A site made of helices and loops sets a binder two chemical problems at once. Nonpolar side chains must be covered by something of matching shape, while polar groups, including those of the backbone, need partners to replace the water they lose. Here the site belongs to PTS fructose transporter subunit IIA from Enterobacteriaceae, and the binder is a nanobody. Every structure and binding outcome below comes from computation, not experiment.

Target sequence: MAALTASCIDLNIQGNGAYSVLKQLATMALQNGFITDSHQFLQTLLLREKMHSTGFGSGVAVPHGKSACVKQPFVLFARKAQAIDWKASDGEDVNCWICLGVPQSGEEDQVKIIGTLCRKIIHQDFIHQLQQGDADQVLALLNQTLSS

Starting nanobody: QVQLQESGGGLVQAGGSLRLSCAASERLSRLLFMGWFRQGPGKEREFAAAINLALDYPYYADSVKGRFTISRDNDKNTVYLQMNSLKPDDTAVYYCAATRARRRYSGTGREEYDYWGQGTQVTVSS

Co-folded model of the target and the binder:
């Protein structure tokens, strides 16, 4: 997976619901050249959330999907000032999104990246940096976390 | 409030396989972790396997890694534990457990789980 660049980070996304946030994430993926079809990727993200909310707790969610429209594995990060309902099982609203896309053949990459995130999200200082860091700090954090 | 019902236990020869099922009384989408603990004769209840249901990510104890596989069926509100290459040391009562809350330690400590099944016996003969 290529390293994240500044265009992979948006700390001030807008919108009032899950559809709007996922649509912005798909648009970001298209604008970065990671996917060939933002509508197809949006549908992948929506279907994945419908199976089980990707809100893993403490205001963070991991929308993700495997799709033929994805050219290479990628990660995006978005933050919103006001949290919104993501149906997380801890009952907390979500204001940070780590979005992951992988090609149709990218199951191993998806499992690896999700596993890395699962090991980091138990640490409160990791969560705090995602929620409070500036763009350079968040970019460095995610690149360091996902380098392997 | 969440009821868990295990099934699939029994007697099996060493090297054999069993699949355990745990049906939850509510949709898996309302749970964060679901997993399996086991208690062998004279031992404390220990972690065997769990799944983070939000991220679909499995965790395994070192003693079962590579032999056991946890999976889910959202339509049946059920989690499965496929146990292959069974050894006499795997003999235990297997308990299904679930929780809604994220805790500091992700899924492997029994104190992290709020809901428990009654257990199903697995006996592996030599």
């Amino acid at each position: 997976m290529a390293a994240l660049t500044a265009s992979c980070i948006d700390l001030n996304i807008q919108g009032n619901g899950a559809y709007s946030v996922l649509k912005q994430l798909a648009t970001m993926a298209l604008q970065n050249g990671f996917i060939t079809d933002s509508h197809q990727f949006l549908q992948t993200l929506l279907l994945r959330e419908k199976m089980h909310s990707t809100g893993f707790g403490s205001g963070v969610a991991v929308p993700h999907g495997k799709s033929a429209c994805v050219k290479q594995p990628f990660v995006l990060f978005a933050r919103k000032a006001q949290a919104i309902d993501w149906k997380a099982s801890d009952g907390e609203d979500v204001n940070c999104w780590i979005c992951l896309g992988v090609p149709q053949s990218g199951e191993e990459d998806q499992v690896k990246i999700i596993g890395t995130l699962c090991r980091k999200i138990i640490h409160q200082d990791f969560i705090h940096q995602l929620q409070q860091g500036d763009a350079d700090q968040v970019l460095a954090l995610l690149n360091q976390t996902l380098s392997s | 409030q969440v009821q868990l019902q295990e099934s699939g236990g029994g007697l099996v020869q060493a090297g054999g396989s069993l699949r355990l099922s745990c049906a939850a009384s509510e949709r898996l989408s309302r749970l964060l972790f679901m997993g399996w603990f086991r208690q062998g004769p004279g031992k404390e209840r220990e972690f065997a396997a769990a799944i983070n249901l939000a991220l679909d990510y499995p965790y395994y104890a070192d003693s079962v890694k590579g032999r056991f596989t946890i999976s889910r069926d959202n339509d049946k509100n059920t989690v499965y534990l496929q146990m292959n290459s069974l050894k006499p040391d795997d003999t235990a009562v297997y308990y299904c457990a679930a929780t809604r809350a994220r805790r500091r330690y992700s899924g492997t400590g029994r104190e992290e789980y709020d809901y428990w099944g009654q257990g199903t016996q697995v006996t592996v003969s030599s």

Numbering runs sequentially along each chain and follows no antibody scheme. Mutations are always in the binder. Each variant is built on and compared with the working design, the best so far, which at first is the starting nanobody.

## Variant 1: position 31

With p.Leu31Gln in CDR1, predicted binding is essentially unchanged. Both residues hydrogen-bond to target His52 through their backbone, which may explain why the swap matters little. Elsewhere contacts are traded: binder Asp56 gains a salt bridge to target Arg48, for example, while binder Arg72 loses its hydrogen bond to His52. The mutation is not kept.

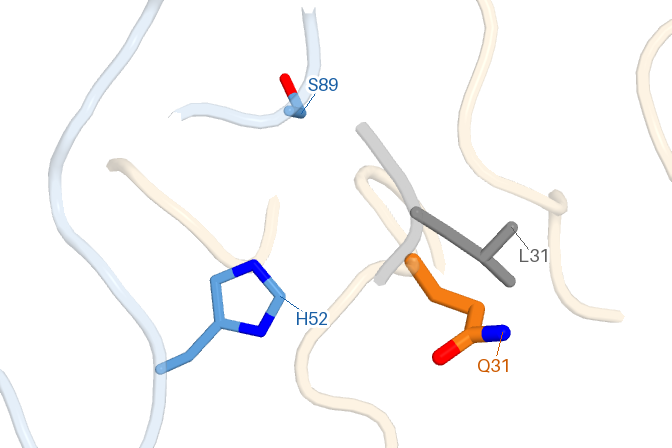
The p.Leu31Gln site, with the old side chain gray, the new one orange, and target His52 and Ser89 blue. Each close-up shows one of several predicted models, with close polar atoms joined by dashes; a bond that most other predictions lack is treated as absent in the text.

## Variant 2: lysines and phenylalanines

Together, p.Leu28Lys, p.Ala54Phe, p.Leu55Phe and p.Arg102Lys are predicted to weaken binding greatly. In the working design, CDR2 residue Ala54 rests against target Thr54, and its neighbor Leu55 contacts a nonpolar patch of target Phe56, Val62, Ile114 and Cys118. Aromatic rings may crowd this region, but the variant cannot be placed reliably on the target, and no mutation can be singled out. All are dropped.

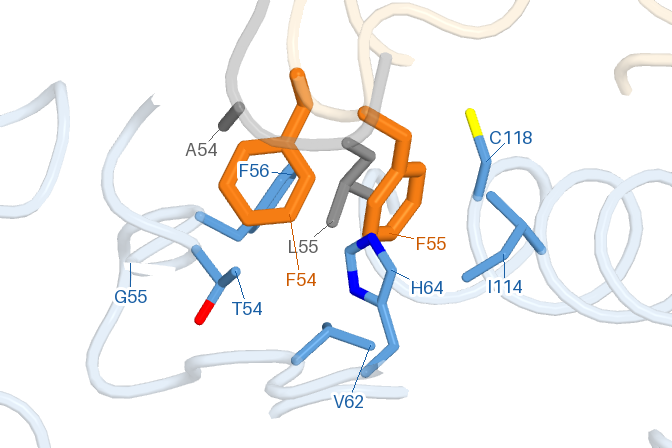
Mutations p.Leu55Phe and p.Ala54Phe, with target residues including Thr54, Phe56, Val62, Ile114 and Cys118.

## Variant 3: positions 57 and 106

The pair p.Tyr57Phe and p.Ser106Arg performs about as well as the working design in silico. In CDR2, Phe57 lies against target helix residues Ile114, Gly115 and Cys118 just as tyrosine does, suggesting that the hydroxyl is dispensable. In CDR3, Arg106 reaches target Arg119 and Ile122, where serine only grazes Ile122. The added contact brings no net benefit, and neither mutation is retained.

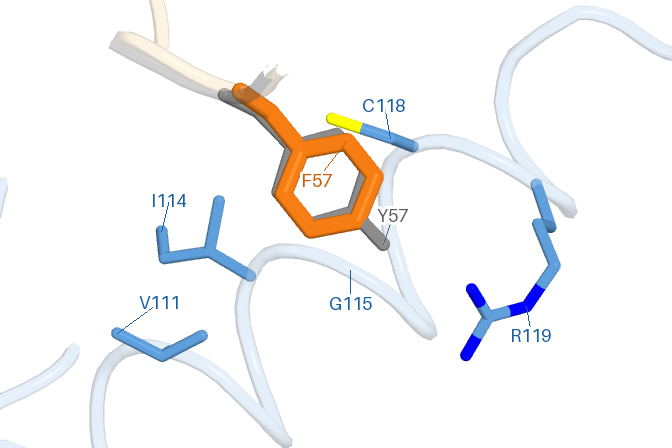
Mutation p.Tyr57Phe beside target Val111, Ile114, Gly115, Cys118 and Arg119.

## Variant 4: CDR1 and CDR2

A variant carrying p.Leu28Trp, p.Leu53Arg, p.Leu55Thr and p.Asp56Tyr underperforms severely in silico. No dependable complex emerges, so only the old contacts offer clues. Binder Leu53 lies against target His52, and an arginine there might be repelled by nearby target Arg48. Threonine at binder position 55 would offer the nonpolar patch less hydrocarbon than leucine does. Neither explanation is tested separately, and the working design stands.

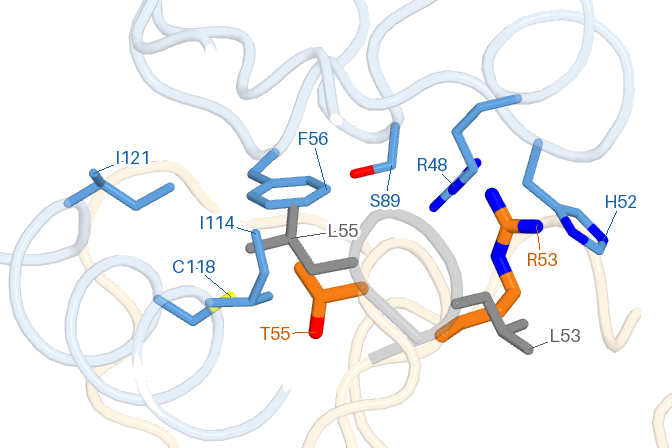
Mutations p.Leu55Thr and p.Leu53Arg, with target residues including Arg48, His52, Phe56 and Ile114.

## Variant 5: positions 57 and 102

Combining p.Tyr57Phe with p.Arg102Gly leaves predicted binding about level. Binder Arg102, in CDR3, contacts target Phe56 and Gly57 and hydrogen-bonds to target Ser58 and the Ile121 backbone. Glycine gives all of this up, and binder Phe57 loses touch with target Ile114. A new contact between binder Asn52 and target Phe56 may compensate, or Arg102 may contribute less than its contacts suggest. Neither mutation is carried forward.

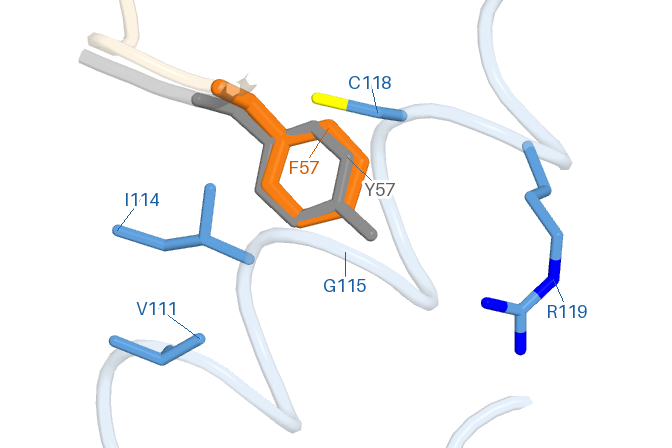
The p.Tyr57Phe site in this variant, with target Val111, Ile114, Gly115, Cys118 and Arg119.

## Variant 6: positions 105 and 109

With p.Tyr105Thr and p.Gly109Lys, the nanobody is predicted to bind more tightly. Neither CDR3 position has a lasting target contact beforehand; afterward, Thr105 just brushes target Ile122 and Lys109 still has none. Their neighbors shift, however. Binder Arg104 settles against target Ile122, while Arg100 loses its bond to target Ser89 and Arg102 releases target Phe56 and Ser58. The benefit may therefore come from a repositioned loop. Both mutations enter the working design.

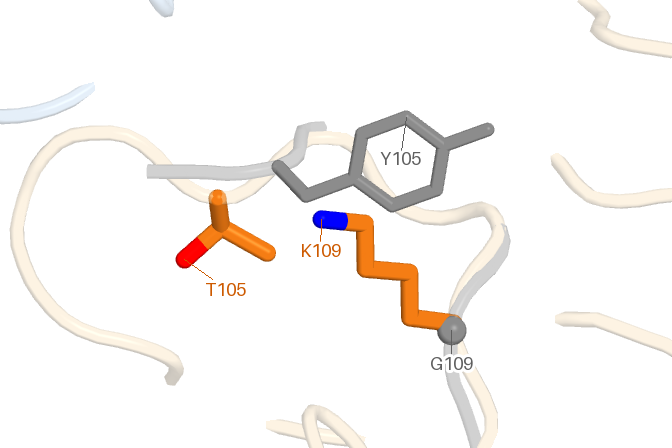
Mutations p.Tyr105Thr and p.Gly109Lys, with the old binder laid onto the new pose and no target residue close enough to draw.

## Variant 7: CDR2 and CDR3

The set p.Pro58Thr, p.Ala101Gly, p.Thr108Val and p.Asp114Glu outperforms the working design in silico. Position 101 skims target Asp90 before and after, and the others make no persistent target contact. Binder Arg100 regains its backbone hydrogen bond to target Ser89. Removing a proline and adding a glycine both free the backbone, which might help the loops settle, but the contacts do not establish a cause. All four are carried forward.

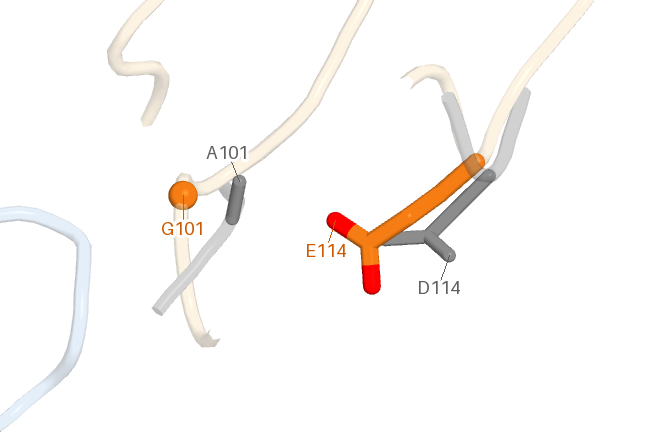
Mutations p.Ala101Gly and p.Asp114Glu, with no target residue near enough to be shown.

## Variant 8: serine at position 54

On its own, p.Ala54Ser is predicted to strengthen binding. Alanine hydrogen-bonds through its backbone to target Arg48 and rests its methyl group on target Thr54. Serine keeps the Arg48 bond and adds hydrogen bonds to the backbone of target Ser53, Thr54 and Gly55. A hydroxyl takes little extra room, so it probably satisfies the polar groups of this loop without pushing the loop away. Ser54 joins the working design.

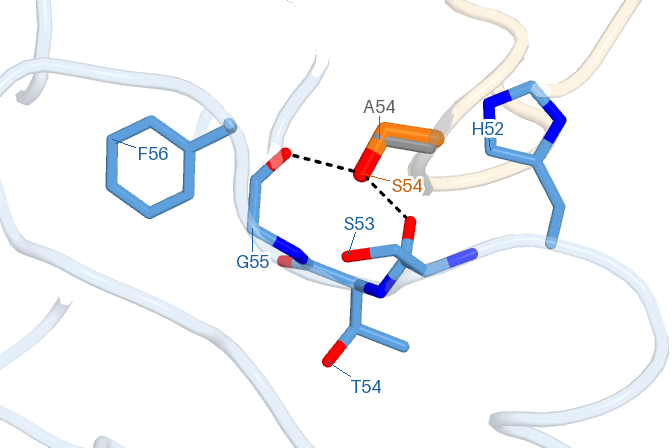
Mutation p.Ala54Ser beside target His52, Ser53, Thr54, Gly55 and Phe56.

## Variant 9: positions 54, 55, 100 and 106

Introducing p.Ser54Leu, p.Leu55Phe, p.Arg100Thr and p.Ser106Phe gives a nanobody predicted to bind far more weakly. Its placement on the target is uncertain. Leucine cannot supply the side-chain hydrogen bonds of binder Ser54, and phenylalanine may fit the nonpolar patch less well than Leu55. The CDR3 mutations could also contribute, since the Arg100 backbone bonds to target Ser89 and Asp90. The set is discarded.

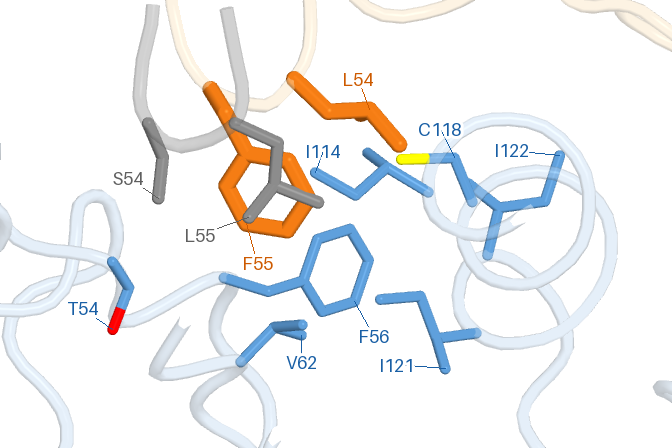
Mutations p.Leu55Phe and p.Ser54Leu, with target residues including Thr54, Phe56, Val62, Ile114 and Cys118.

## Variant 10: position 31 and three reversions

Here p.Leu31Phe accompanies the reversions p.Ser54Ala, p.Thr105Tyr and p.Glu114Asp, and the result underperforms by a wide margin in silico. Binder Phe31 keeps the backbone bond to target His52, but Ala54 gives up serine's bonds to the target loop. Binder Leu53 also loses its bond to His52, and binder Arg72 approaches the like charge of target Arg48. Losing the hydroxyl plausibly accounts for part of the decline, although the effects cannot be separated. Nothing is kept.

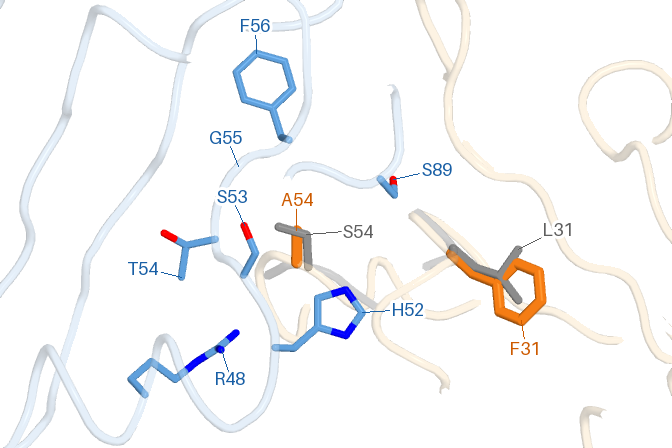
Mutations p.Ser54Ala and p.Leu31Phe, with target Arg48, His52 through Phe56, and Ser89.

## Variant 11: position 105

The single mutation p.Thr105Phe is predicted to weaken binding sharply. Threonine only grazes target Ile122, and the ring does little more, brushing Ile121 as well. Farther away, despite some gains, binder Leu53 stops packing against target His52, binder Tyr57 leaves target Ile114, and framework Asn74 loses its bond to the backbone of target Met51. An aromatic residue here may alter how the whole nanobody sits, a reading consistent with variants 6 and 10. Thr105 stays.

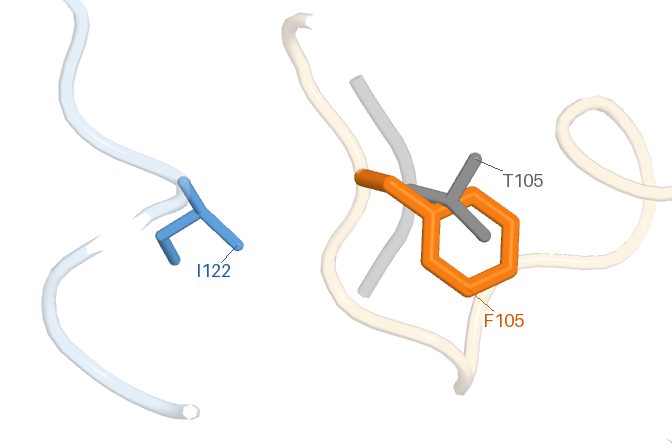
Mutation p.Thr105Phe near target Ile122.

## Variant 12: tyrosine at position 54

With p.Ser54Tyr alone, the nanobody is predicted to bind much more weakly. No trustworthy bound arrangement is found. Tyrosine has a hydroxyl, but carries it at the far end of a large ring, probably unable to take serine's place against the backbone of target Ser53 through Gly55. Since alanine is accommodated here, size is the likeliest obstacle. Ser54 is retained.

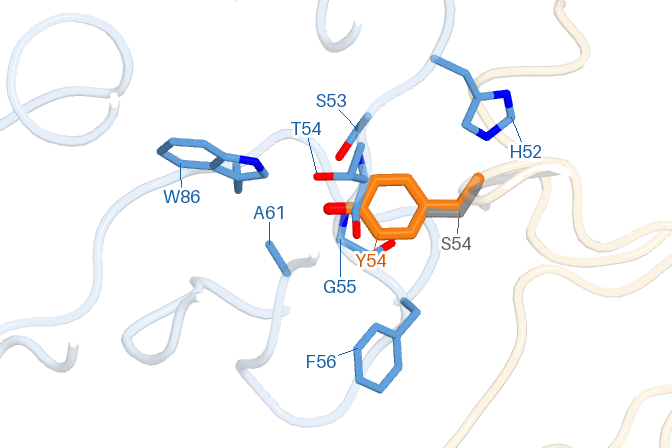
The p.Ser54Tyr variant laid onto the earlier design's pose, with target His52 through Phe56, Ala61 and Trp86.

## Variant 13: position 54 and CDR3 arginines

The combination of p.Ser54Asn, p.Arg100Phe, p.Arg102Glu and p.Arg104Ser underperforms heavily in silico. Its contacts cannot be assigned with confidence. In the working design, Arg102 only skims target Asp90, whereas Arg104 hydrogen-bonds to target Ser58 and Gln124 and lies along Ile122, His123 and Gln124. Serine is probably too short to do the same. Asparagine may also be too large for binder position 54, and CDR3 loses considerable positive charge. The causes remain entangled, and the variant is set aside.

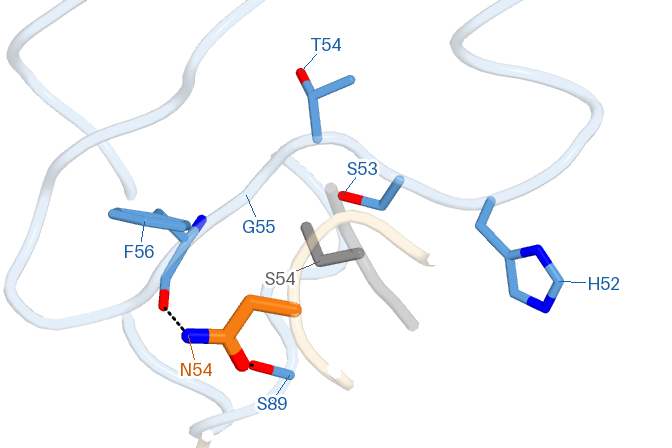
Mutation p.Ser54Asn, with target His52 through Phe56 and Ser89.

## Variant 14: positions 56 and 57

Pairing p.Asp56Ala with p.Tyr57Leu is predicted to weaken binding greatly. Binder Ala56 loses aspartate's marginal contact with target Arg48. Leu57 still meets target Ile114, Gly115 and Cys118, but no longer reaches Val111. Binder Ser54 also loses its bond to target Gly55, and binder Leu53 and Arg72 each lose a contact with target His52. A flat ring may suit the helix surface at Gly115 better than a branched chain, though the lost negative charge near Arg48 could matter too. Neither mutation is adopted.

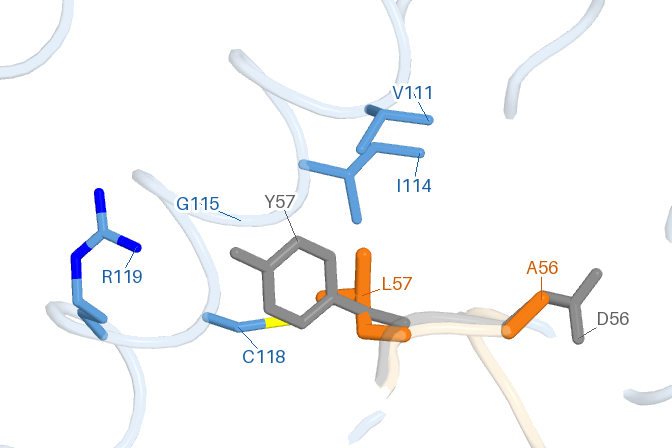
Mutations p.Tyr57Leu and p.Asp56Ala, with target Val111, Ile114, Gly115, Cys118 and Arg119.

## Variant 15: arginine at position 32

The CDR1 mutation p.Leu32Arg underperforms the working design in silico. Leucine rests against target Phe56. Arginine preserves that contact, bonds to the Phe56 backbone and forms a salt bridge with target Asp90. However, hydrogen bonds disappear between binder Ser54 and target Ser53, and between binder Arg104 and target Ser58. These losses, along with the cost of partly burying a charge, may outweigh the gains. Leu32 stays.

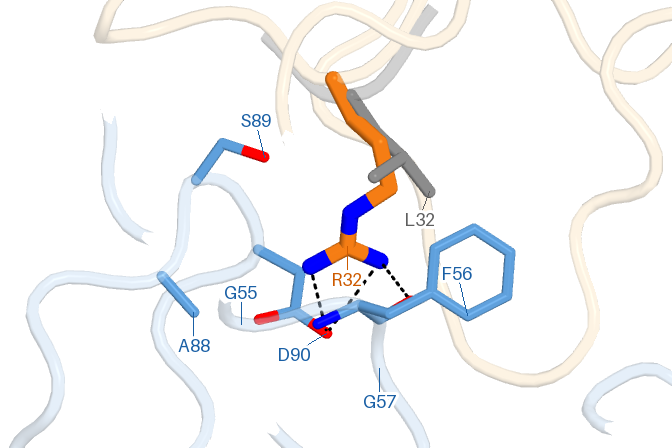
Mutation p.Leu32Arg, with target Gly55 through Gly57 and Ala88 through Asp90.

## Variant 16: lysine at position 32

With p.Leu32Lys, the nanobody is predicted to bind far more weakly. Lysine bonds to the backbone of target Phe56 but gives up leucine's packing against that residue, and binder Ser54 and Arg104 lose the same bonds as in variant 15. It seems to pay arginine's costs without the packing or the salt bridge, which would explain the larger decline. The working design is unchanged.

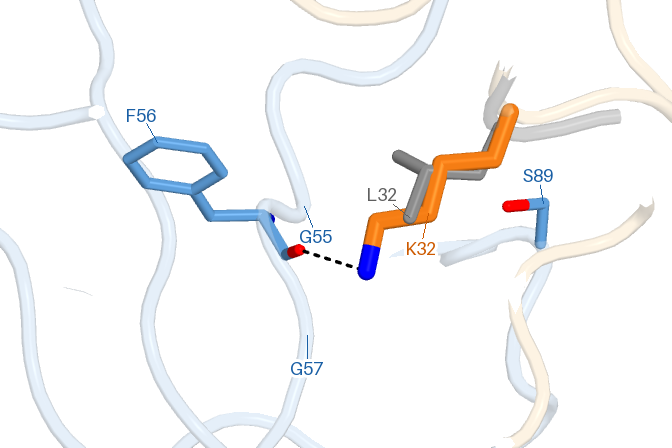
Mutation p.Leu32Lys beside target Gly55, Phe56, Gly57 and Ser89.

## Variant 17: positions 32 and 55

Together, p.Leu32Trp and p.Leu55His are predicted to weaken binding severely. Both original leucines contact target Phe56, and without them the nanobody has no well-defined position on the target. Tryptophan may be too bulky, and histidine may be too polar or poorly shaped for the nonpolar patch. Either could be responsible, and both are dropped.

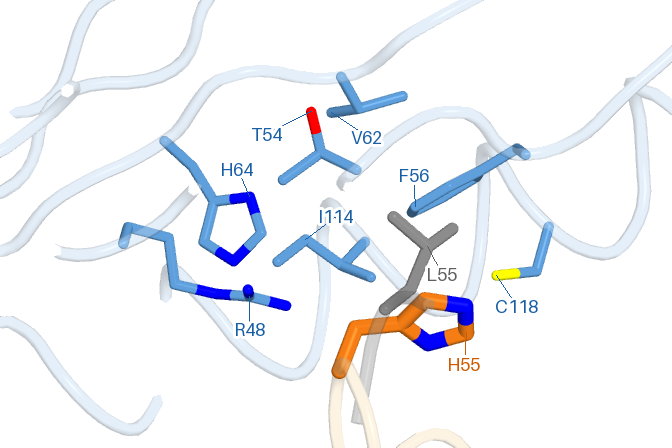
Mutation p.Leu55His, with target residues including Thr54, Phe56, Val62, Ile114 and Cys118.

## The resulting design

The best design overall is variant 8, which has a confidently modelled interface and is predicted to bind far more tightly than the starting nanobody. It carries p.Ala54Ser, p.Pro58Thr, p.Ala101Gly, p.Tyr105Thr, p.Thr108Val, p.Gly109Lys and p.Asp114Glu.

Final sequence: QVQLQESGGGLVQAGGSLRLSCAASERLSRLLFMGWFRQGPGKEREFAAAINLSLDYTYYADSVKGRFTISRDNDKNTVYLQMNSLKPDDTAVYYCAATRGRRRTSGVKREEYEYWGQGTQVTVSS

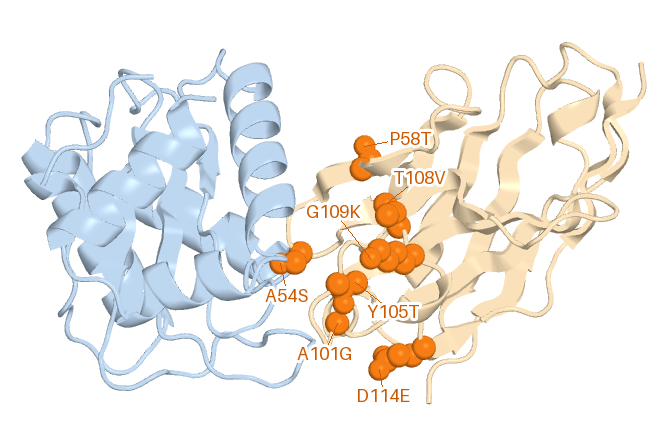
The whole final complex, with the target pale blue, the binder pale orange and side chains that differ from the start as orange spheres.

## What this target wants

The predictions favor a CDR2 that answers both the polar and the nonpolar parts of the site. Binder position 54 does best with serine, small enough to fit and able to hydrogen-bond to the backbone of target Ser53 through Gly55. Leucine is favored at position 55, against target Phe56, Val62, Ile114 and Cys118, although its replacements are only tested alongside other mutations. Position 57 appears to prefer an aromatic ring on the target helix, with or without a hydroxyl.

Around this core, the predictions favor binder Leu32 against target Phe56 and threonine over an aromatic residue at binder position 105. The modelled interface also draws on Arg104, whose long polar side chain reaches target Ser58 and Gln124, and on the Arg100 backbone, which bonds to target Ser89 and Asp90. Target His52 is held by the backbones of binder Leu31 and Leu53 and by framework Arg72, while framework Asn74 bonds to target Met51.

The computed outcomes argue against bulk at binder position 54, positive charge at 32 and a ring at 105, and more tentatively against replacing Leu55 or the Asp56 and Tyr57 pair. They favor new contacts that leave the hydrogen bonds and packing of CDR2 intact.